Editing a minibinder against an OsmC family peroxiredoxin

The target is an OsmC family peroxiredoxin from Candidatus Bathyarchaeota archaeon.

Target sequence: MGVIKSTAEWMGNSQVLLSDGRGHQTICDLPSAEDQGPTALELSVMSYAGCIVTIFKIVAEKRRVSFDGLEVEVLADKPEGSKTIESVEFLVKIKSDASRKALEKILDITSITCPVGVIWKDAGIEPVYELEIL

Starting binder sequence: GAREVKQLVLEVASMAMLSKEPEVMRILQELFVLYDAIDAMIGSDDLEGIERIRRRARELERELRAQ

This is the structural model for those sequences.
Amino acid sequence: MGVIKSTAEWMGNSQVLLSDGRGHQTICDLPSAEDQGPTALELSVMSYAGCIVTIFKIVAEKRRVSFDGLEVEVLADKPEGSKTIESVEFLVKIKSDASRKALEKILDITSITCPVGVIWKDAGIEPVYELEIL
Amino acid sequence: GAREVKQLVLEVASMAMLSKEPEVMRILQELFVLYDAIDAMIGSDDLEGIERIRRRARELERELRAQ
């Protein structure tokens, strides 16, 4: 158990320096300003995508399923007039000799295990997955 | 029904998924067996088999909480 920390520092322009306190950094920005990094909302979507890939790999390893490539495309929809994201869809592209059923089982486990996904689901945003085997 | 038990098994498995403790990983492997079994029972009349899986999943859940 531990505390997850983040620091956000205004850099004097439109950019915000984000740090985890463990030596890793990134920048967020606005497309209407300097456009030098993703928006905060885009970072939220990126964190969900990264979580899904990370957990998928862990689950696949524990179920002894191999793959040669994994990419997830995430489409999060914020309709005009909405305060925030209302829906999210994942296109999971995987290069593997495993059966579709085996990969779908890994996705099921991944979806319930992913801690970022729990935050989105508790907010009422239920993910939809599409699996493409290359 | 089998769908509810499948969801229970998944929820219990998620508790163990990220652990590196050998005993927890052993429990996780049994949960995978239960998951595969209950998934194959979707739409089945085998109420006794479904209930046996529910009981075992709950036993494993209690074991995980005692860790």

All structures and binding effects described here are computer predictions rather than measurements.

The first variant makes two edits in the binder's second helix, glutamine 29 to glutamate and phenylalanine 32 to tryptophan. Gln29 hydrogen-bonds to the target's Arg64 and the backbone of Lys62, while Phe32 rests against target Lys62, Arg63 and Ile109. The modelled interface deteriorates sharply. Glu29 forms a salt bridge with Arg64, but both positions lose Lys62, and binder Glu11 leaves target Ile112. Either edit could be responsible, and neither is kept.

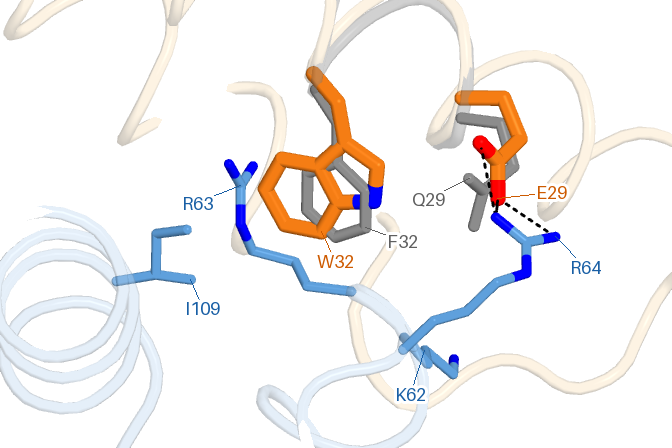
Glutamine 29 to glutamate and phenylalanine 32 to tryptophan near target Lys62, Arg63, Arg64 and Ile109, with old side chains gray, new ones orange and target residues blue. Dashes in these pictures mark polar contacts in a single prediction; the text goes by what most predictions agree on, which may be fewer bonds.

Next, the starting binder has methionine 17 changed to isoleucine. This loop residue lies against target Val59, Ile109 and Thr113 and makes a backbone hydrogen bond with Lys62. The variant ranks far worse. It cannot be placed reliably on the target, so no contacts explain why this swap between hydrophobic residues fails in this sequence.

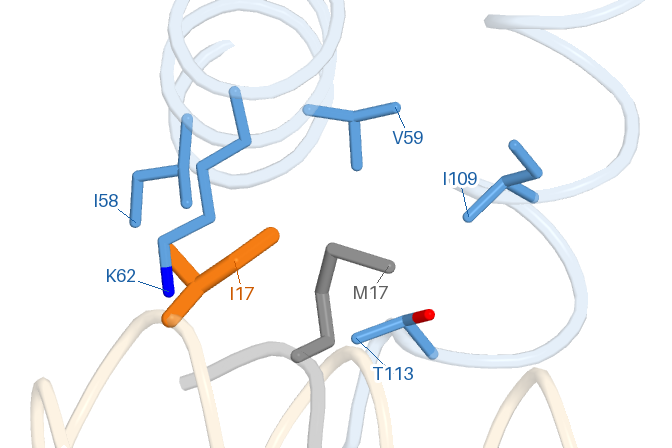
Methionine 17 to isoleucine, overlaid on the earlier pose, with target Ile58, Val59, Lys62, Ile109 and Thr113.

In the binder's second helix, tyrosine 35 becomes isoleucine. Tyr35 leans on target Lys105 and Ile109 and hydrogen-bonds to Asp108. The edit is predicted to impair binding severely, and the binder's placement becomes uncertain. Isoleucine cannot make side-chain hydrogen bonds, which may matter among these charged neighbors.

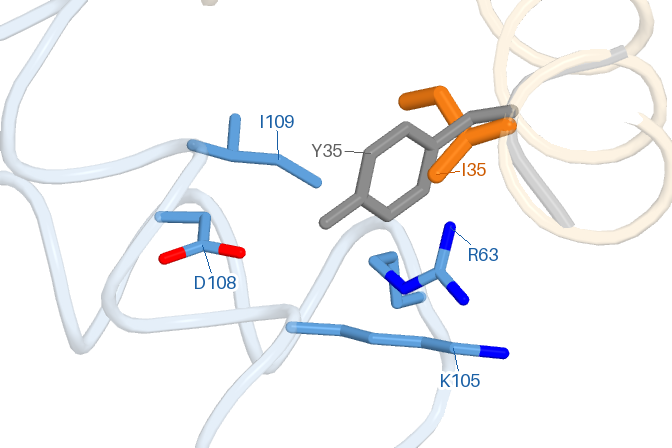
Tyrosine 35 to isoleucine, overlaid on the earlier pose, with target Arg63, Lys105, Asp108 and Ile109.

Another variant changes serine 19 to tyrosine in the binder's loop, where Ser19 has a backbone hydrogen bond with target Lys62. It ranks much worse and yields no dependable complex. A backbone bond needs no particular side chain, so the original contact does not explain this, though a bulky ring might disturb the loop's shape.

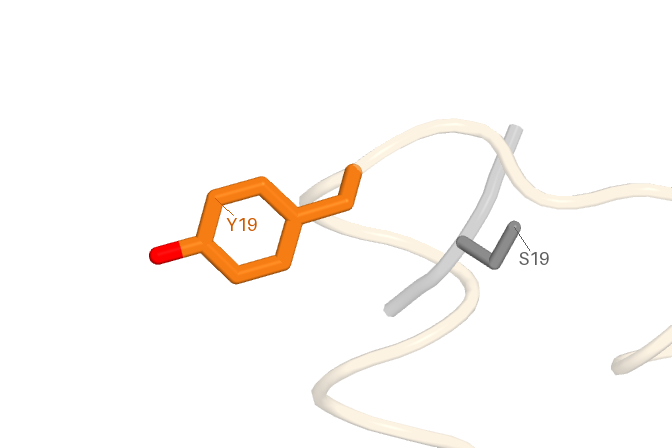
Serine 19 to tyrosine, overlaid on the earlier pose, with no target residue near enough to draw.

The binder's tyrosine 35, in contact with target Lys105, Asp108 and Ile109, is now changed to glutamine. The modelled interface improves, making this the best design so far. Gln35 gives up the bond to Asp108 but still touches Lys105 and Ile109, and it hydrogen-bonds to Arg63 and the backbone of Lys105. Binder Leu28 and Asp36 gain packing against target Lys62 and Lys105, respectively, although binder Asp39 comes close to the like charge of target Asp108. A slim amide that both donates and accepts hydrogen bonds probably suits this polar spot better than a ring does.

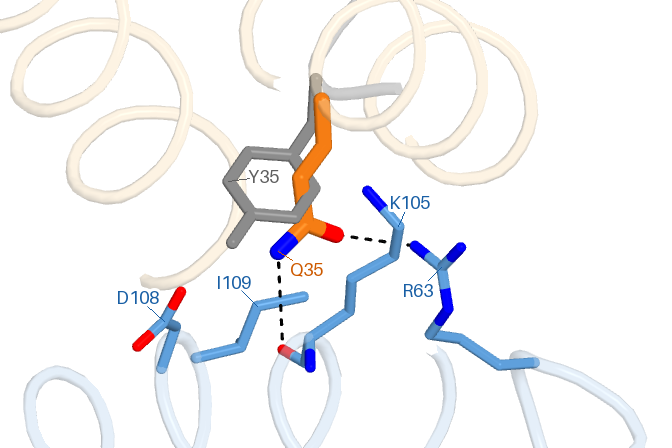
Tyrosine 35 to glutamine, with target Arg63, Lys105, Asp108 and Ile109.

With Gln35 carried forward, the binder's aspartate 36 becomes tryptophan. Asp36 forms salt bridges with target Arg63 and Lys105. This variant is predicted to bind far more weakly, and its position on the target is unresolved. The likely cost is replacing a negative charge between two positive ones with a large neutral ring.

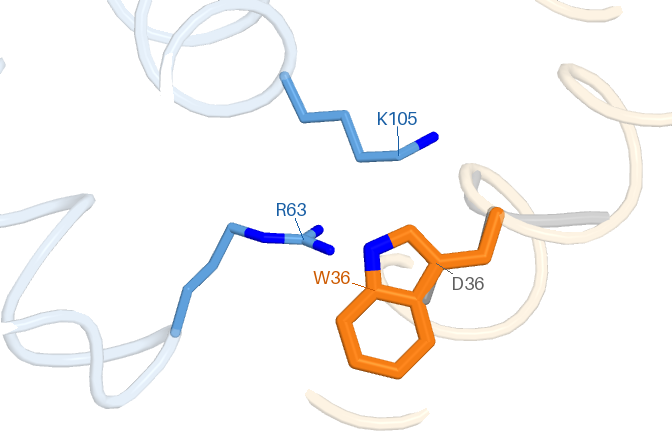
Aspartate 36 to tryptophan, overlaid on the earlier pose, with target Arg63 and Lys105.

Two binder edits follow together, glutamine 7 to tryptophan and phenylalanine 32 to valine. Gln7, in the first helix, only grazes target Ile112, whereas Phe32 spans Lys62, Arg63 and Ile109. The pair is predicted to be strongly deleterious, with no trustworthy pose. Valine may be too short to replace the ring, but its effect cannot be separated from that of Trp7.

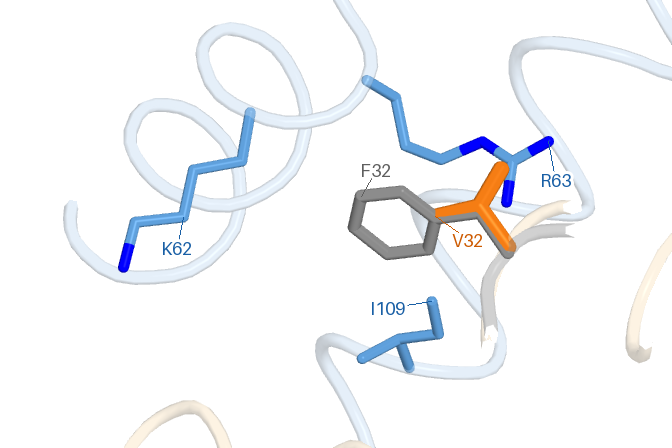
Phenylalanine 32 to valine, overlaid on the earlier pose, with target Lys62, Arg63 and Ile109.

In the binder's first helix, leucine 10 is changed to histidine. Leu10 sits against target Asp108, Ile109 and Ile112. The variant ranks far below the best design so far and has no well-defined placement. A polar imidazole is plausibly a poor partner for the two isoleucines that leucine covers.

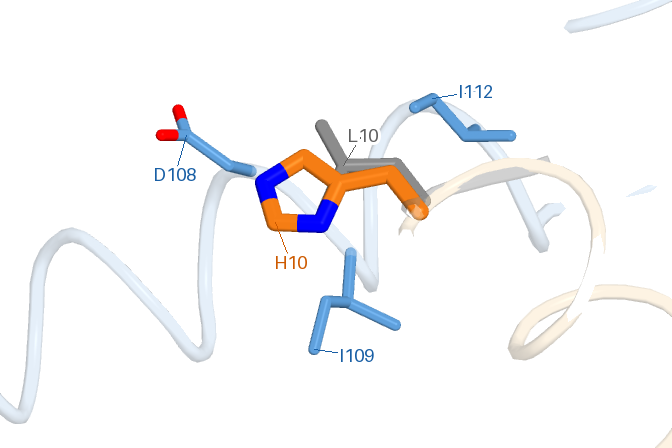
Leucine 10 to histidine, with target Asp108, Ile109 and Ile112.

Back in the binder's loop, methionine 17 becomes lysine. Here Met17 touches target Ile58, Val59, Ile109 and Thr113, and has its backbone bond with Lys62. The edit is predicted to impair binding greatly, leaving the docking uncertain. Lysine has a similar reach, but it would bring a positive charge into a mostly hydrophobic patch beside a target lysine.

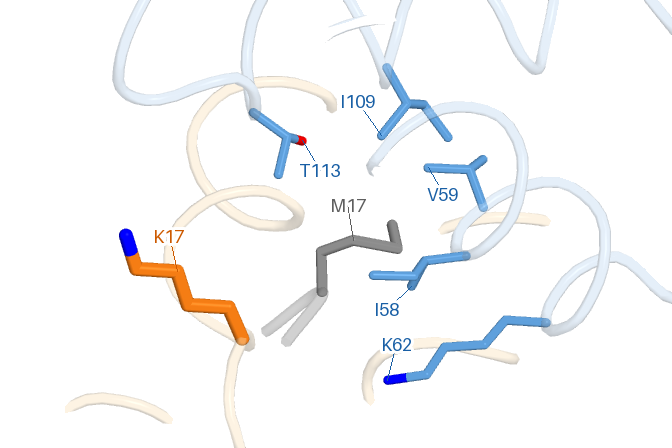
Methionine 17 to lysine, overlaid on the earlier pose, with target Ile58, Val59, Lys62, Ile109 and Thr113.

The edit of methionine 17 to isoleucine is then made in the binder carrying Gln35, where Met17 has those same contacts. This variant is predicted to bind more tightly and becomes the best design so far. Ile17 no longer reaches target Ile58 but retains Val59, Ile109, Thr113 and the backbone bond with Lys62. No added contact explains the gain. The same edit ranked far worse alongside Tyr35, so its value appears to depend on the rest of the binder; perhaps the stiffer side chain helps only once Gln35 has settled the second helix.

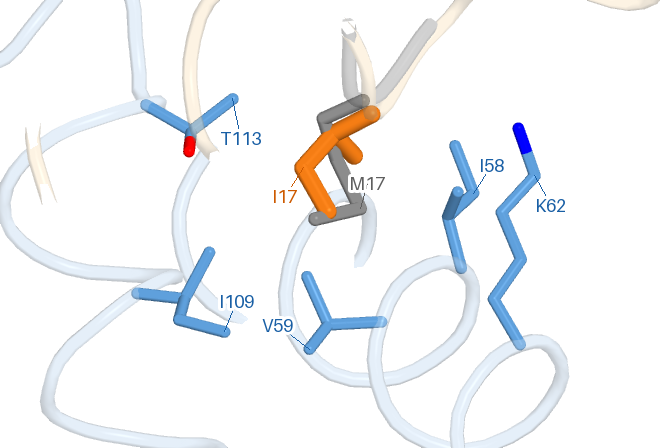
Methionine 17 to isoleucine, with target Ile58, Val59, Lys62, Ile109 and Thr113.

Building on Ile17 and Gln35, the next variant changes alanine 16 to aspartate and leucine 28 to tyrosine. Binder Ala16, at the end of the first helix, brushes target Lys62, and Leu28 in the second helix rests against it. The modelled interface deteriorates greatly. Asp16 finds no lasting partner, while Tyr28 still touches Lys62. Binder Leu10 and Ala13 gain contact with target Ile109, and Glu11 with Ile112, but Ile17 loses Ile109. That shift may be costly, though it cannot be assigned to either edit.

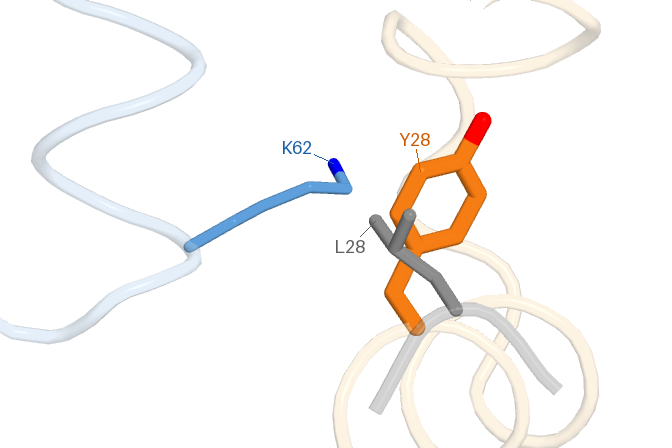
Leucine 28 to tyrosine, with target Lys62.

The binder next receives isoleucine 17 to serine and glutamine 35 to tyrosine. Ile17 covers target Val59, Ile109 and Thr113, and Gln35 engages Arg63, Lys105 and Ile109. The result ranks much worse. Ser17 retains only Thr113 and the backbone bond with Lys62, while Tyr35 touches Lys105 and bonds to Asp108. Despite some new packing elsewhere, neither position reaches Ile109, and binder Lys6 loses its salt bridge with target Asp108. Both edits probably contribute.

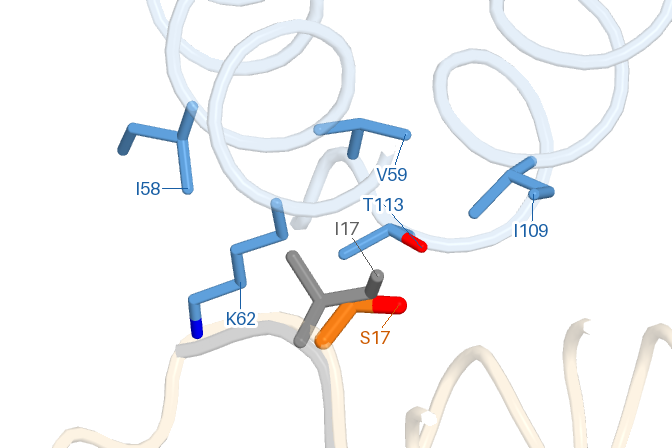
Isoleucine 17 to serine, with target Ile58, Val59, Lys62, Ile109 and Thr113.

Glutamine 7 to methionine is paired with aspartate 39 to alanine. Binder Gln7 skims target Ile112, while Asp39, in the second helix, forms a salt bridge with target Lys105 but lies near the negative Asp108. The variant is predicted to bind more weakly. Met7 remains marginal, and Ala39 hardly reaches Lys105. The lost salt bridge may outweigh any relief from repulsion, although the edit at 39 is not tested alone.

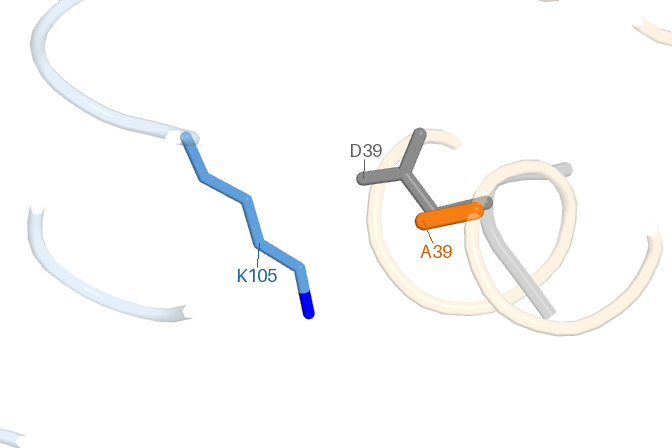
Aspartate 39 to alanine, with target Lys105.

On its own, the binder's leucine 28, which lies against target Lys62, becomes phenylalanine. The edit is predicted to be highly deleterious, and no reliable arrangement of the complex emerges. Together with the earlier Tyr28 variant, this suggests that an aromatic ring fits poorly here.

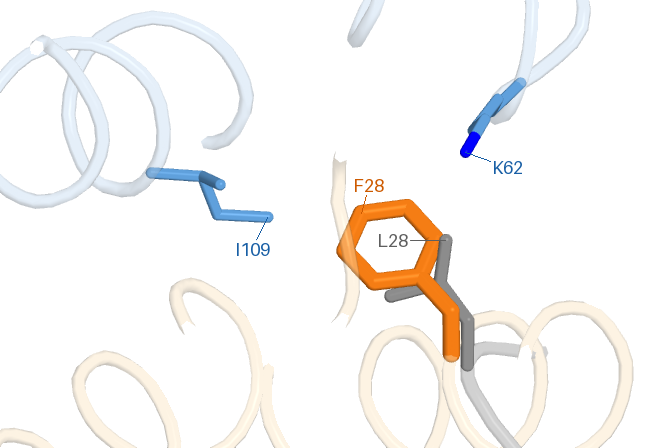
Leucine 28 to phenylalanine, with target Lys62 and Ile109.

Phenylalanine 32 to serine alters the binder residue that contacts target Lys62, Arg63 and Ile109. The modelled interface deteriorates steeply. Ser32 trades all of that packing for a hydrogen bond with Lys105. The first helix gains some contacts, but in the loop Ile17 loses target Ile109 and Thr113, and Leu18 loses Ile58. The ring therefore seems to help seat the binder well beyond its own neighbors.

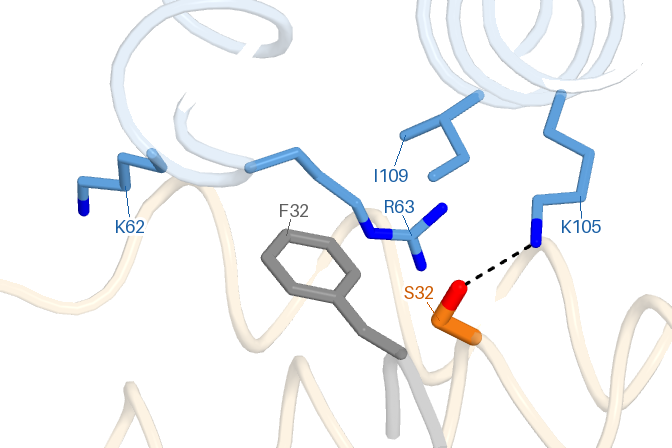
Phenylalanine 32 to serine, with target Lys62, Arg63, Lys105 and Ile109.

Another variant combines alanine 13 to leucine with lysine 20 to glutamate. Ala13, in the binder's first helix, just reaches target Ile109, and the loop residue Lys20 has no consistent target contact. The pair is predicted to improve binding, giving a new best design so far. Leu13 settles against Ile109, and Glu20 lightly touches target Lys62. Binder Leu10, Glu11 and Ile17 gain contact with target Ile109, Ile112 and Lys62, respectively, while Gln29 loses its bond to the Lys62 backbone. Fuller hydrophobic cover and a more complementary charge near Lys62 are both plausible reasons, and this variant cannot distinguish them.

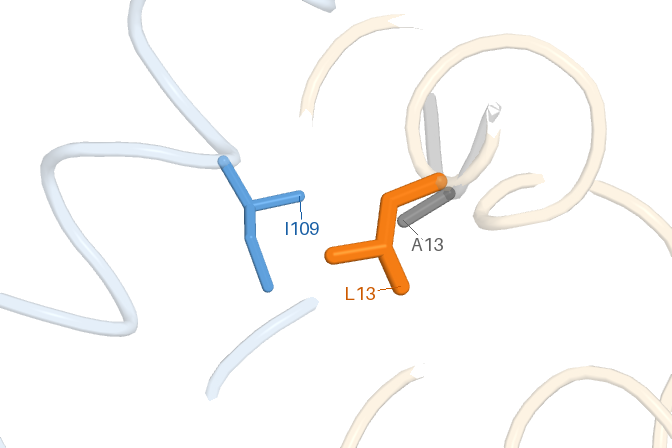
Alanine 13 to leucine, with target Ile109.

With Leu13 and Glu20 also retained, the binder takes isoleucine 17 to threonine and aspartate 36 to phenylalanine. Ile17 contacts target Val59, Lys62, Ile109 and Thr113, and Asp36 pairs with Arg63 and Lys105. The variant ranks far worse, and its pose is uncertain. One edit makes a hydrophobic contact more polar and the other removes a complementary charge, so either could account for this.

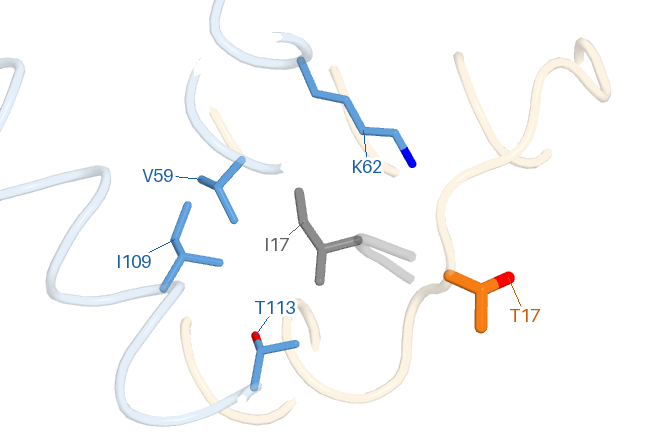
Isoleucine 17 to threonine, overlaid on the earlier pose, with target Val59, Lys62, Ile109 and Thr113.

The binder's phenylalanine 32, still against target Lys62, Arg63 and Ile109, is changed to tyrosine. This edit is predicted to impair binding. Tyr32 keeps only Arg63, and binder Met25 loses contact with target Lys62. The added hydroxyl probably displaces the ring, suggesting that the site needs a particular shape and not just any aromatic residue.

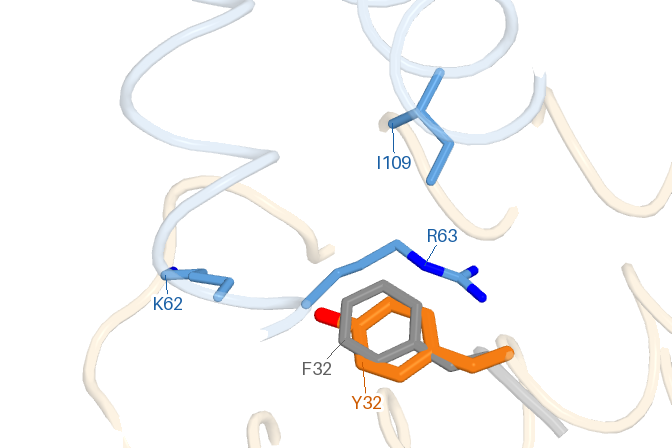
Phenylalanine 32 to tyrosine, with target Lys62, Arg63 and Ile109.

Leucine 13 to valine comes together with glutamine 35 to tryptophan. Binder Leu13 touches target Ile109, as does Gln35, which also hydrogen-bonds to Arg63 and the Lys105 backbone. The variant is predicted to bind much more weakly. Val13 still meets Ile109, but Trp35 lies against Lys105 and Asp108 without glutamine's hydrogen bonds. Binder Lys6 loses its salt bridge with target Asp108, and Ser14 leaves Ile112 and Thr113. The bulky ring may push the binder out of position, though the shorter valine could share the blame.

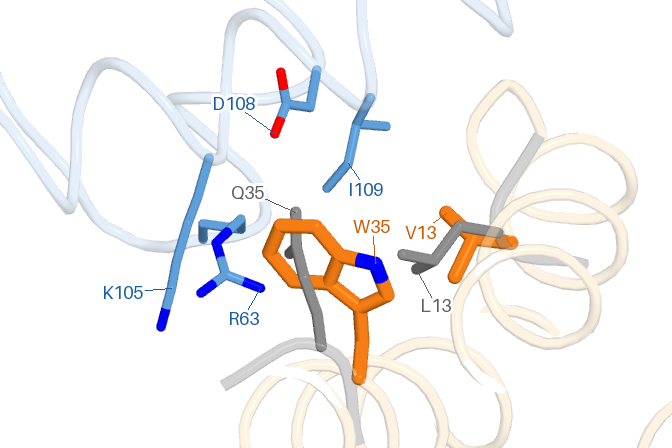
Glutamine 35 to tryptophan and leucine 13 to valine, with target Arg63, Lys105, Asp108 and Ile109.

The best design overall carries alanine 13 to leucine, methionine 17 to isoleucine, lysine 20 to glutamate and tyrosine 35 to glutamine. It ranks far better than the starting binder, and its interface is predicted with confidence.

Final binder sequence: GAREVKQLVLEVLSMAILSEEPEVMRILQELFVLQDAIDAMIGSDDLEGIERIRRRARELERELRAQ

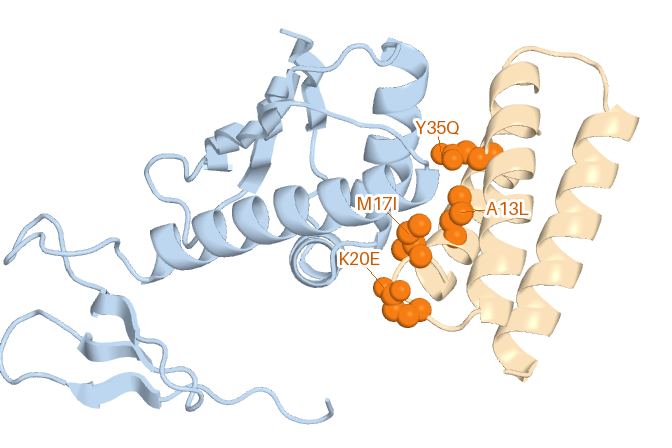
The whole final complex, with the target pale blue, the binder pale orange and side chains that differ from the start as orange spheres.

Against this target, the predictions favor covering a largely hydrophobic patch on its helices, formed by Ile55, Ile58, Val59, Ile109, Ile112 and Thr113. Binder Leu10, Leu13, Ile17 and Leu18 supply aliphatic side chains for this, supported by Glu11 and Ser14, and loop residues 17 and 19 make backbone hydrogen bonds with target Lys62. At binder position 32 the preference is for phenylalanine, which spans target Lys62, Arg63 and Ile109.

Around that patch, the predictions favor matching polar groups. Glutamine at binder position 35 bonds to target Arg63 and the Lys105 backbone, aspartates at 36 and 39 meet the positive Arg63 and Lys105 region, and lysine at 6 pairs with target Asp108. Glu20 may help near target Lys62, but it was only tried together with Leu13.

The predictions disfavor polar or charged side chains at binder positions 10 and 17, aromatic rings at 19, 28, 35 and 36, isoleucine at 35, every tested replacement for Phe32, and removal of the charge at 36 or 39, although some of this evidence comes from paired edits. They also favor judging each edit in context, since isoleucine at 17 is predicted to be beneficial with Gln35 and strongly deleterious with Tyr35.